# Changing an antibody Fv against a Digenea bromodomain-containing protein

Target, a bromodomain-containing protein from Digenea (possibly just one domain of it): MATSRADITEVQLGRELLEALLSRANSHLTYLFMDEIDPEALGLRDYRKVVKEPMWLNKMIEKFSDGTYQNIREFVCDFRLMLLNCYRYNGVSSRIGRSAEKLELLFEQKLQLMSP

Starting Fv: VH: DVQLQESGPSLVKPSQTLSLTCSVTGDSDGDVNWSWIRKFPGNRLEYMGYVRADGRTRYNPSLKSRISITRDTSKNQYYLDLNSVTTEDTATYYCANALQRYWGQGTLVTVSA VL: DIVLTQSPATLSVTPGNSVSLSCRASQSDSDQLHWYQQKSHESPRLLIKYGEVRLSGIPSRFRGRGRGTRFRLSINSVETEDFGMYFCQQADFFHYTFGGGTKLEIK

The site was a mostly helical surface. Target Leu84, Leu105 and Leu113 offered hydrophobic contact among basic residues (Arg73, Arg80, Arg88), acidic ones (Glu101, Glu104, Glu108) and the polar Gln109 and Gln112.

All structures and binding outcomes here were computed from modelled complexes, not measured. Numbering is sequential along each chain, and "the parent" means the best design at that point.

## 1. Heavy-chain 99, light-chain 32 and 49

This variant changed heavy-chain leucine 99 to serine, light-chain glutamine 32 to aspartate and light-chain lysine 49 to histidine. Relative to the parent, predicted binding deteriorated sharply.

In the parent, Leu99 lay against target Leu105 and Glu108, Gln32 rested on target Arg80, and Lys49 formed salt bridges with target Glu101 and Glu104. The variant could not be placed reliably. Losing hydrophobic surface or positive charge could have hurt, but the effects were inseparable.

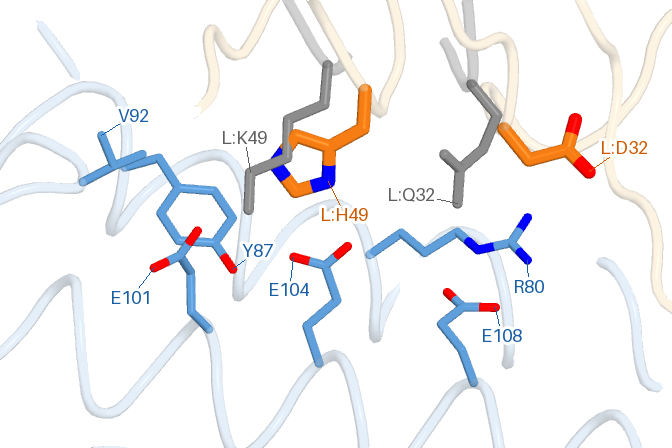
Light-chain lysine 49 to histidine and glutamine 32 to aspartate, with old side chains gray, new ones orange, and target residues including Arg80, Glu101 and Glu104 blue. Only one of the repeated predictions is pictured each time, with dashes for its possible hydrogen bonds; the discussion ignores those that don't recur across predictions.

## 2. Heavy-chain 32, light-chain 31 and 91

The changes were heavy-chain valine 32 to asparagine, light-chain aspartate 31 to phenylalanine and light-chain alanine 91 to asparagine. The bottom line was improved predicted binding, and this became the parent.

Asp31 in CDR-L1 had made no consistent contact, whereas Phe31 settled onto target Leu81 and Leu84. Asn32 only brushed target Gln109, where valine had packed, and Asn91 grazed target Arg80 and Glu108. An aromatic ring covering leucines was the most plausible benefit, although it was never tested alone.

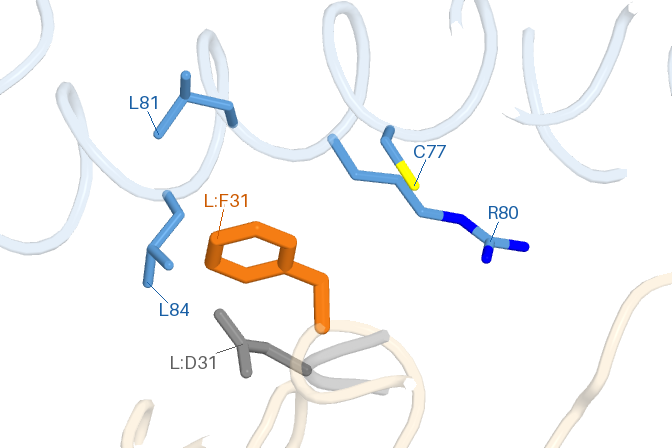
Light-chain aspartate 31 to phenylalanine, with target Cys77, Arg80, Leu81 and Leu84.

## 3. Light-chain 93

Changing light-chain phenylalanine 93 to tyrosine gave a predicted binder about as effective as the parent, which stayed.

Phe93 in CDR-L3 touched target Ile72, Arg73, Val76 and Leu111. Tyrosine kept Ile72 and Leu111, and its hydroxyl gained no hydrogen bond to the target. Either ring apparently served.

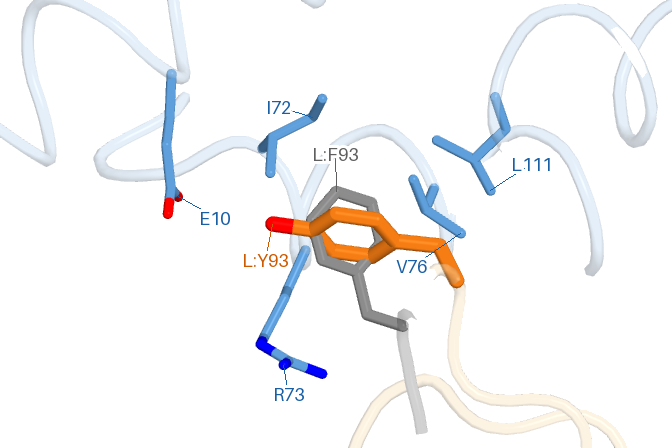
Light-chain phenylalanine 93 to tyrosine, with target Ile72, Arg73, Val76 and Leu111.

## 4. Heavy-chain 30, light-chain 50

With heavy-chain glycine 30 to tyrosine and light-chain tyrosine 50 to histidine, predicted binding resembled the parent's. Neither change was kept.

Tyr30 reached target Leu105 and Leu106, where glycine had no lasting contact. His50 in CDR-L2 preserved the hydrogen bond to target Glu104 while trading target Arg80 for Tyr87. Both changes may have been neutral, or they may have cancelled.

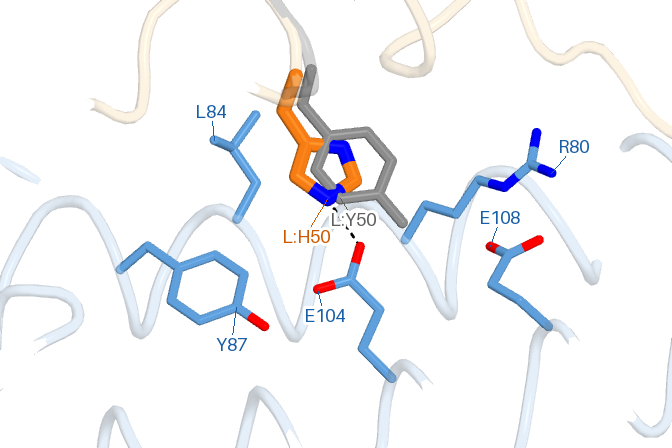
Light-chain tyrosine 50 to histidine, with target Arg80, Tyr87 and Glu104.

## 5. Heavy-chain 56, light-chain 50 and 53

Carrying heavy-chain arginine 56 to isoleucine, light-chain tyrosine 50 to asparagine and light-chain valine 53 to phenylalanine, the modelled complex appeared far less stable than the parent's.

Position 56 made no steady contact either way. Asn50 still hydrogen-bonded to target Glu104 but packed against target Leu84 instead of Arg80 and Glu104. Phe53 extended valine's contact with target Tyr87 to Leu84, Arg88 and Val92, while light-chain Phe31 and Glu52 lost Leu84. The new ring may have crowded its neighbours, or position 50 may have missed its own ring.

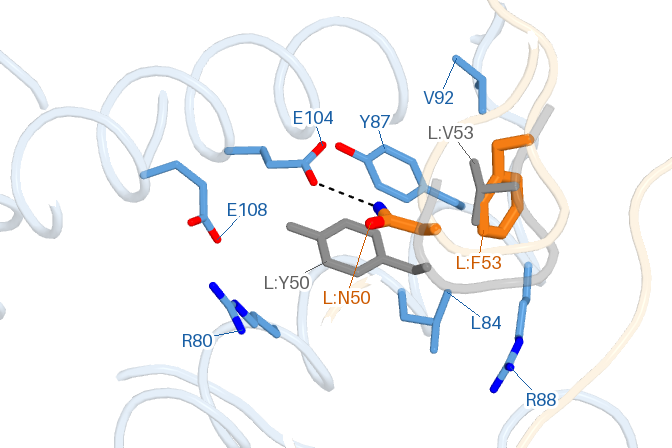
Light-chain tyrosine 50 to asparagine and valine 53 to phenylalanine, with target Leu84, Tyr87, Arg88 and Glu104.

## 6. Heavy-chain 99

In the model, heavy-chain leucine 99 to aspartate left the Fv worse at binding than the parent.

This CDR-H3 leucine had packed against target Leu105 and Glu108, while aspartate merely skimmed Leu105. The change probably gave up a close hydrophobic fit, and it also put negative charge near a glutamate.

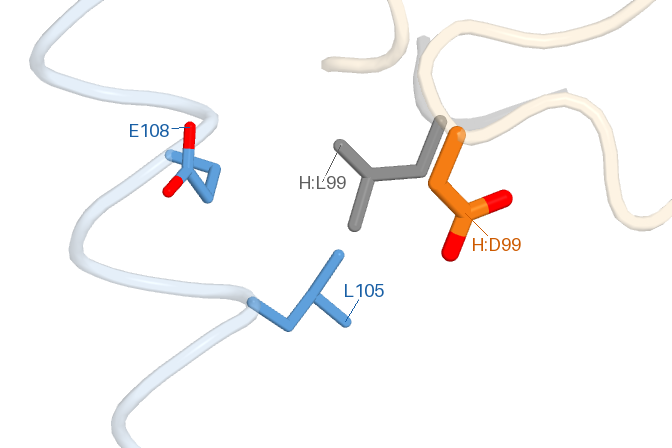
Heavy-chain leucine 99 to aspartate, with target Leu105 and Glu108.

## 7. Light-chain 49

For light-chain lysine 49 to tyrosine, predicted binding fell far below the parent's.

This framework lysine had leaned on target Tyr87 and paired with target Glu101 and Glu104. With tyrosine, no dependable binding arrangement emerged. Tyrosine lacks lysine's charge, as histidine largely did in variant 1, suggesting that the salt bridges anchored the complex.

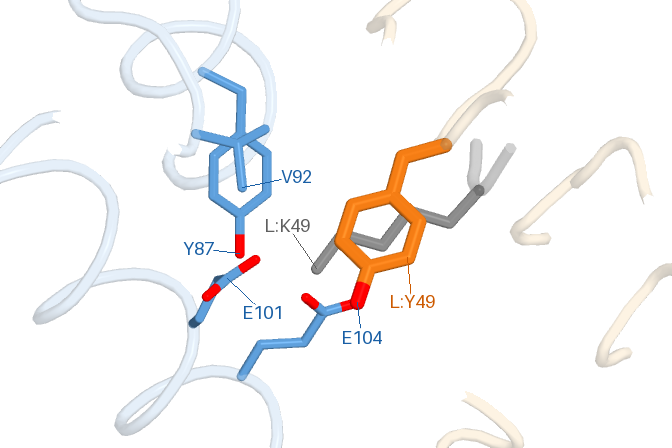
Light-chain lysine 49 to tyrosine, with target Tyr87, Glu101 and Glu104.

## 8. Heavy-chain 99

For heavy-chain leucine 99 to lysine, the upshot was much poorer predicted binding than the parent's.

Lysine might have looked a natural partner for target Glu108, but the model found no convincing pose. With both charges faring badly, leucine's uncharged fit against target Leu105 and Glu108 seemed to matter more than a possible salt bridge.

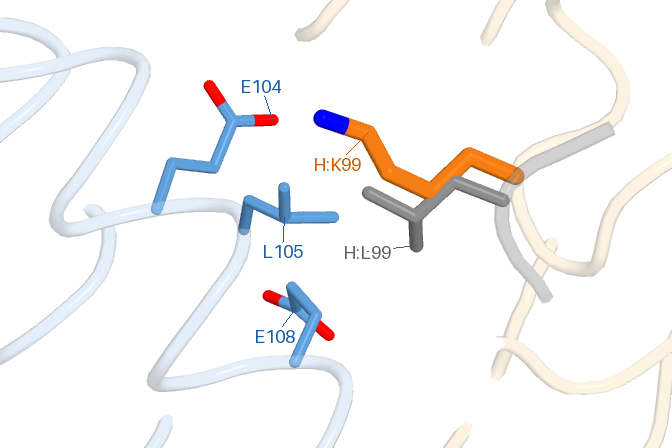
Heavy-chain leucine 99 to lysine, with target Glu104, Leu105 and Glu108.

## 9. Heavy-chain 31

Heavy-chain aspartate 31 to threonine produced a predicted binder on a par with the parent, and was not kept.

Both residues only grazed target Gln109, so this CDR-H1 side chain probably contributed little. Small packing shifts elsewhere had no evident net effect.

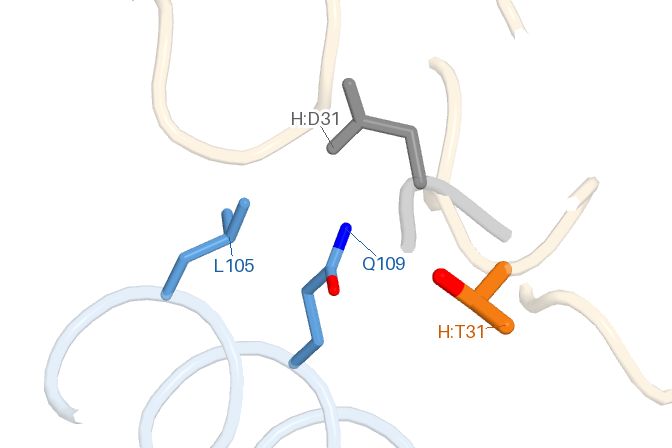
Heavy-chain aspartate 31 to threonine, with target Leu105 and Gln109.

## 10. Light-chain 32

Predicted binding with light-chain glutamine 32 to asparagine surpassed the parent's, making this the new parent.

The shorter amide hardly reached target Arg80, where glutamine had packed, so the local contacts did not explain the gain. Elsewhere, light-chain Arg67 formed a salt bridge with target Glu53, and light-chain Phe94 met target Pro116. Shortening the side chain may have let the Fv settle differently.

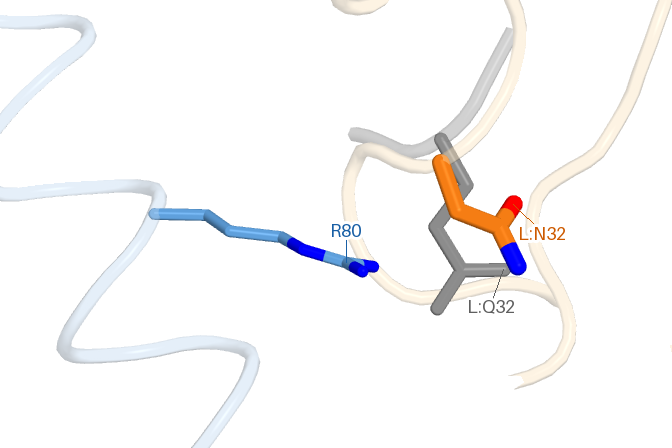
Light-chain glutamine 32 to asparagine, with target Arg80.

## 11. Heavy-chain 53, light-chain 30 and 51

With heavy-chain alanine 53 to tyrosine, light-chain serine 30 to aspartate and light-chain glycine 51 to valine, the modelled complex looked less stable than the parent's.

Tyr53 gained contact with target Leu113, Asp30 lay on target Cys77 as serine had, and position 51 still made no steady contact. Light-chain Asp29 picked up a salt bridge to target Arg73, but light-chain Arg67 lost its bridge to target Glu53. That loss may have contributed, though no single change could be blamed.

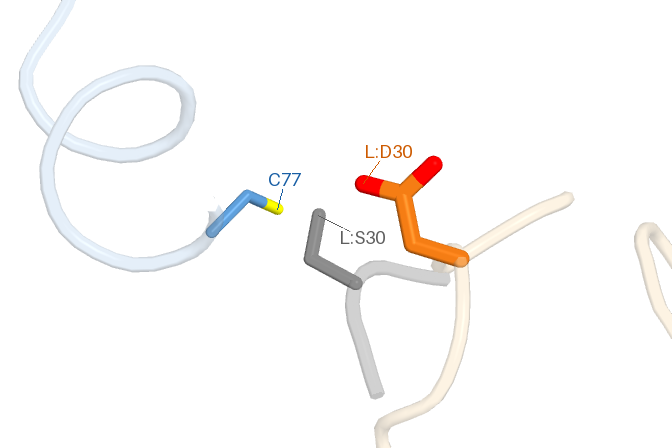
Light-chain serine 30 to aspartate beside target Cys77, with the old binder laid onto the new pose.

## 12. Heavy-chain 99

Heavy-chain leucine 99 to tyrosine appeared, in the model, to leave the Fv a poorer binder than the parent.

Leucine had packed against target Glu104, Leu105 and Glu108. Tyrosine packed against Leu105, Glu108 and Gln109 and hydrogen-bonded to their backbone, while heavy-chain Gly30 lost its backbone bond to Gln109. The new contacts did not explain the decline, but the spot may have suited leucine's size and shape better.

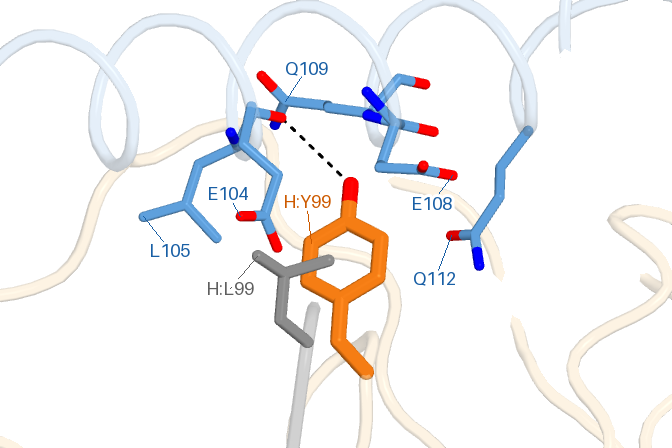
Heavy-chain leucine 99 to tyrosine, with target Glu104, Leu105, Glu108 and Gln109.

## 13. Heavy-chain 98, light-chain 93

This variant combined heavy-chain alanine 98 to valine with light-chain phenylalanine 93 to tyrosine. Relative to the parent, predicted binding declined.

Position 98 shifted from target Gln109 to Gln112, and heavy-chain Tyr50 lost its hydrogen bond to the Gln112 backbone. Tyr93 kept phenylalanine's contacts with target Ile72 and Leu111. Its neutral result on an earlier parent cast suspicion on valine, at least in this combination.

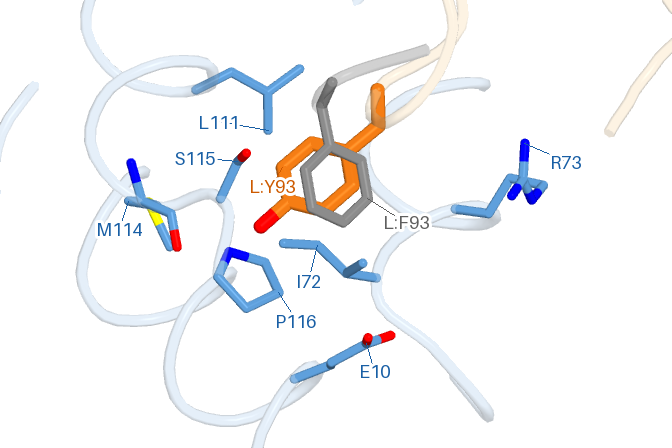
Light-chain phenylalanine 93 to tyrosine, with target Ile72, Arg73 and Leu111.

## 14. Heavy-chain 53, light-chain 92

For heavy-chain alanine 53 to tyrosine plus light-chain aspartate 92 to leucine, the net result was improved predicted binding. This became the parent.

Leu92 in CDR-L3 replaced a salt bridge to target Arg73 with packing against Arg73 and Cys77. Light-chain Asn32 and Asn91 gained hydrogen bonds to target Arg80, although light-chain Phe93 left target Ile72 and Leu111. Tyr53, like alanine, made no steady contact, so leucine was the likelier contributor, though not an isolated one. An exposed salt bridge competes with water and can be worth less than nonpolar packing.

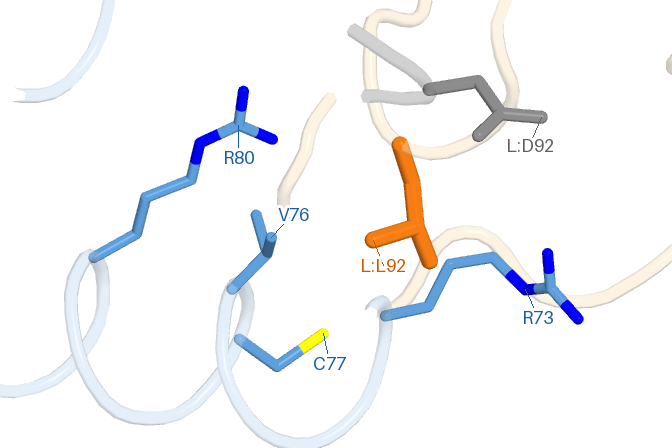
Light-chain aspartate 92 to leucine, with target Arg73, Cys77 and Arg80 and the old binder laid onto the new pose.

## 15. Heavy-chain 31 and 98, light-chain 55

Heavy-chain aspartate 31 to serine, heavy-chain alanine 98 to valine and light-chain leucine 55 to methionine together gave a predicted binder about equal to the parent, which stayed.

Ser31 loosened aspartate's contact with target Leu105, and position 55 remained peripheral. Val98 moved from target Gln109 to Glu108 and Gln112. Heavy-chain Asn32 and Asn33 lost hydrogen bonds to Gln109, perhaps offset by new packing, including heavy-chain Tyr53 on target Leu113. Valine at 98 was therefore tolerable in some settings.

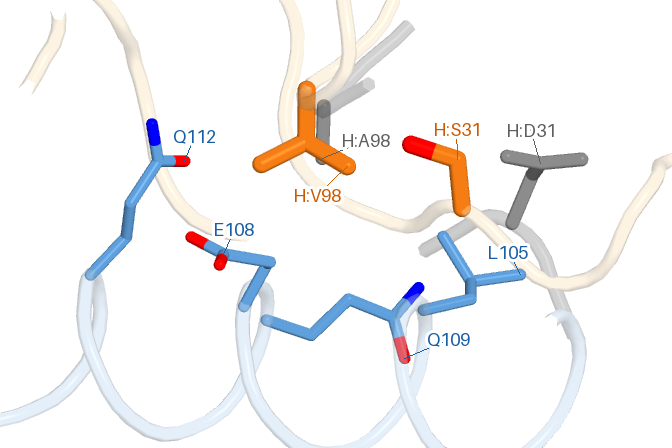
Heavy-chain alanine 98 to valine and aspartate 31 to serine, with target Leu105, Glu108, Gln109 and Gln112.

## 16. Heavy-chain 32, light-chain 30 and 94

With heavy-chain asparagine 32 to glutamine, light-chain serine 30 to methionine and light-chain phenylalanine 94 to isoleucine, predicted binding trailed the parent's.

Gln32 kept the backbone hydrogen bond to target Gln109. Met30 packed against target Cys77, which serine had only brushed, and Ile94 grazed target Ser115, where phenylalanine had no steady contact. These contacts did not account for the drop.

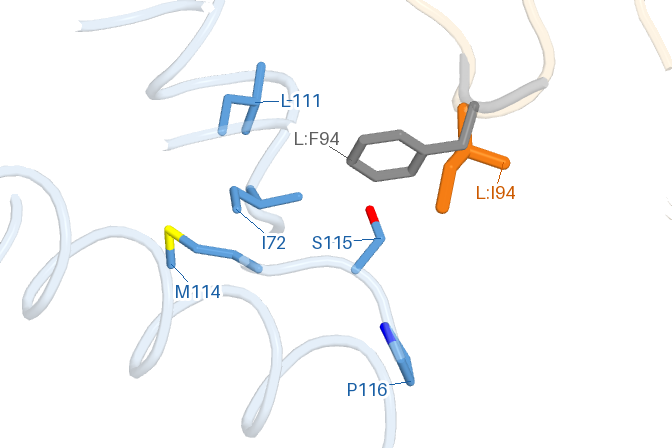
Light-chain phenylalanine 94 to isoleucine, with target Met114, Ser115 and Pro116.

## The best design

Variant 14 was the best overall: VH: DVQLQESGPSLVKPSQTLSLTCSVTGDSDGDNNWSWIRKFPGNRLEYMGYVRYDGRTRYNPSLKSRISITRDTSKNQYYLDLNSVTTEDTATYYCANALQRYWGQGTLVTVSA VL: DIVLTQSPATLSVTPGNSVSLSCRASQSDSFNLHWYQQKSHESPRLLIKYGEVRLSGIPSRFRGRGRGTRFRLSINSVETEDFGMYFCQQNLFFHYTFGGGTKLEIK

It carried heavy-chain Asn32 and Tyr53 and light-chain Phe31, Asn32, Asn91 and Leu92. Its interface was modelled with confidence, and its predicted binding was far better than the starting Fv's.

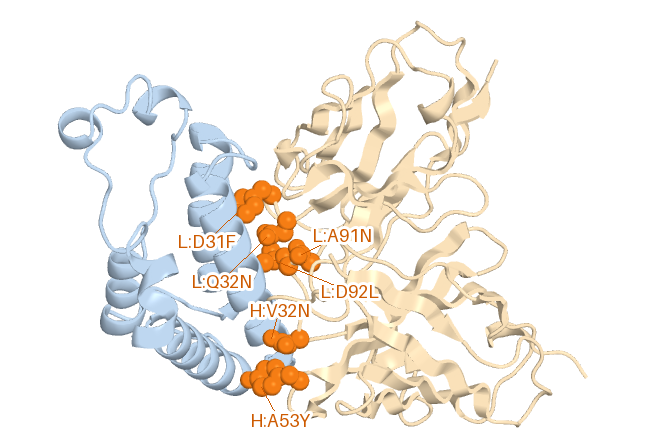
The whole final complex, with the target pale blue, the binder pale orange and side chains that differ from the start as orange spheres.

## What this target wants

The clearest predicted preferences were for lysine at light-chain 49, facing target Glu101 and Glu104, and leucine at heavy-chain 99, against target Leu105 and Glu108. The predictions disfavored tyrosine at the first, and either charge or a bulky ring at the second.

They also favored designs with an aromatic residue at light-chain 31 over target Leu81 and Leu84, and leucine at light-chain 92 against target Arg73 and Cys77, though each arrived with other changes. Asparagine was preferred to glutamine at light-chain 32, eventually joining light-chain Asn91 in hydrogen-bonding to target Arg80.

The final model also paired light-chain Glu52 with target Arg88, and used heavy-chain Asn33 and Tyr50 for hydrogen bonds around target Gln109 and Gln112, none of them tested directly. Light-chain 50 tolerated histidine for tyrosine, but asparagine there alongside phenylalanine at light-chain 53 belonged to a combination to avoid. Overall, the predictions favored close hydrophobic fit around a preserved charged anchor, and extra contacts alone were no guide to improvement.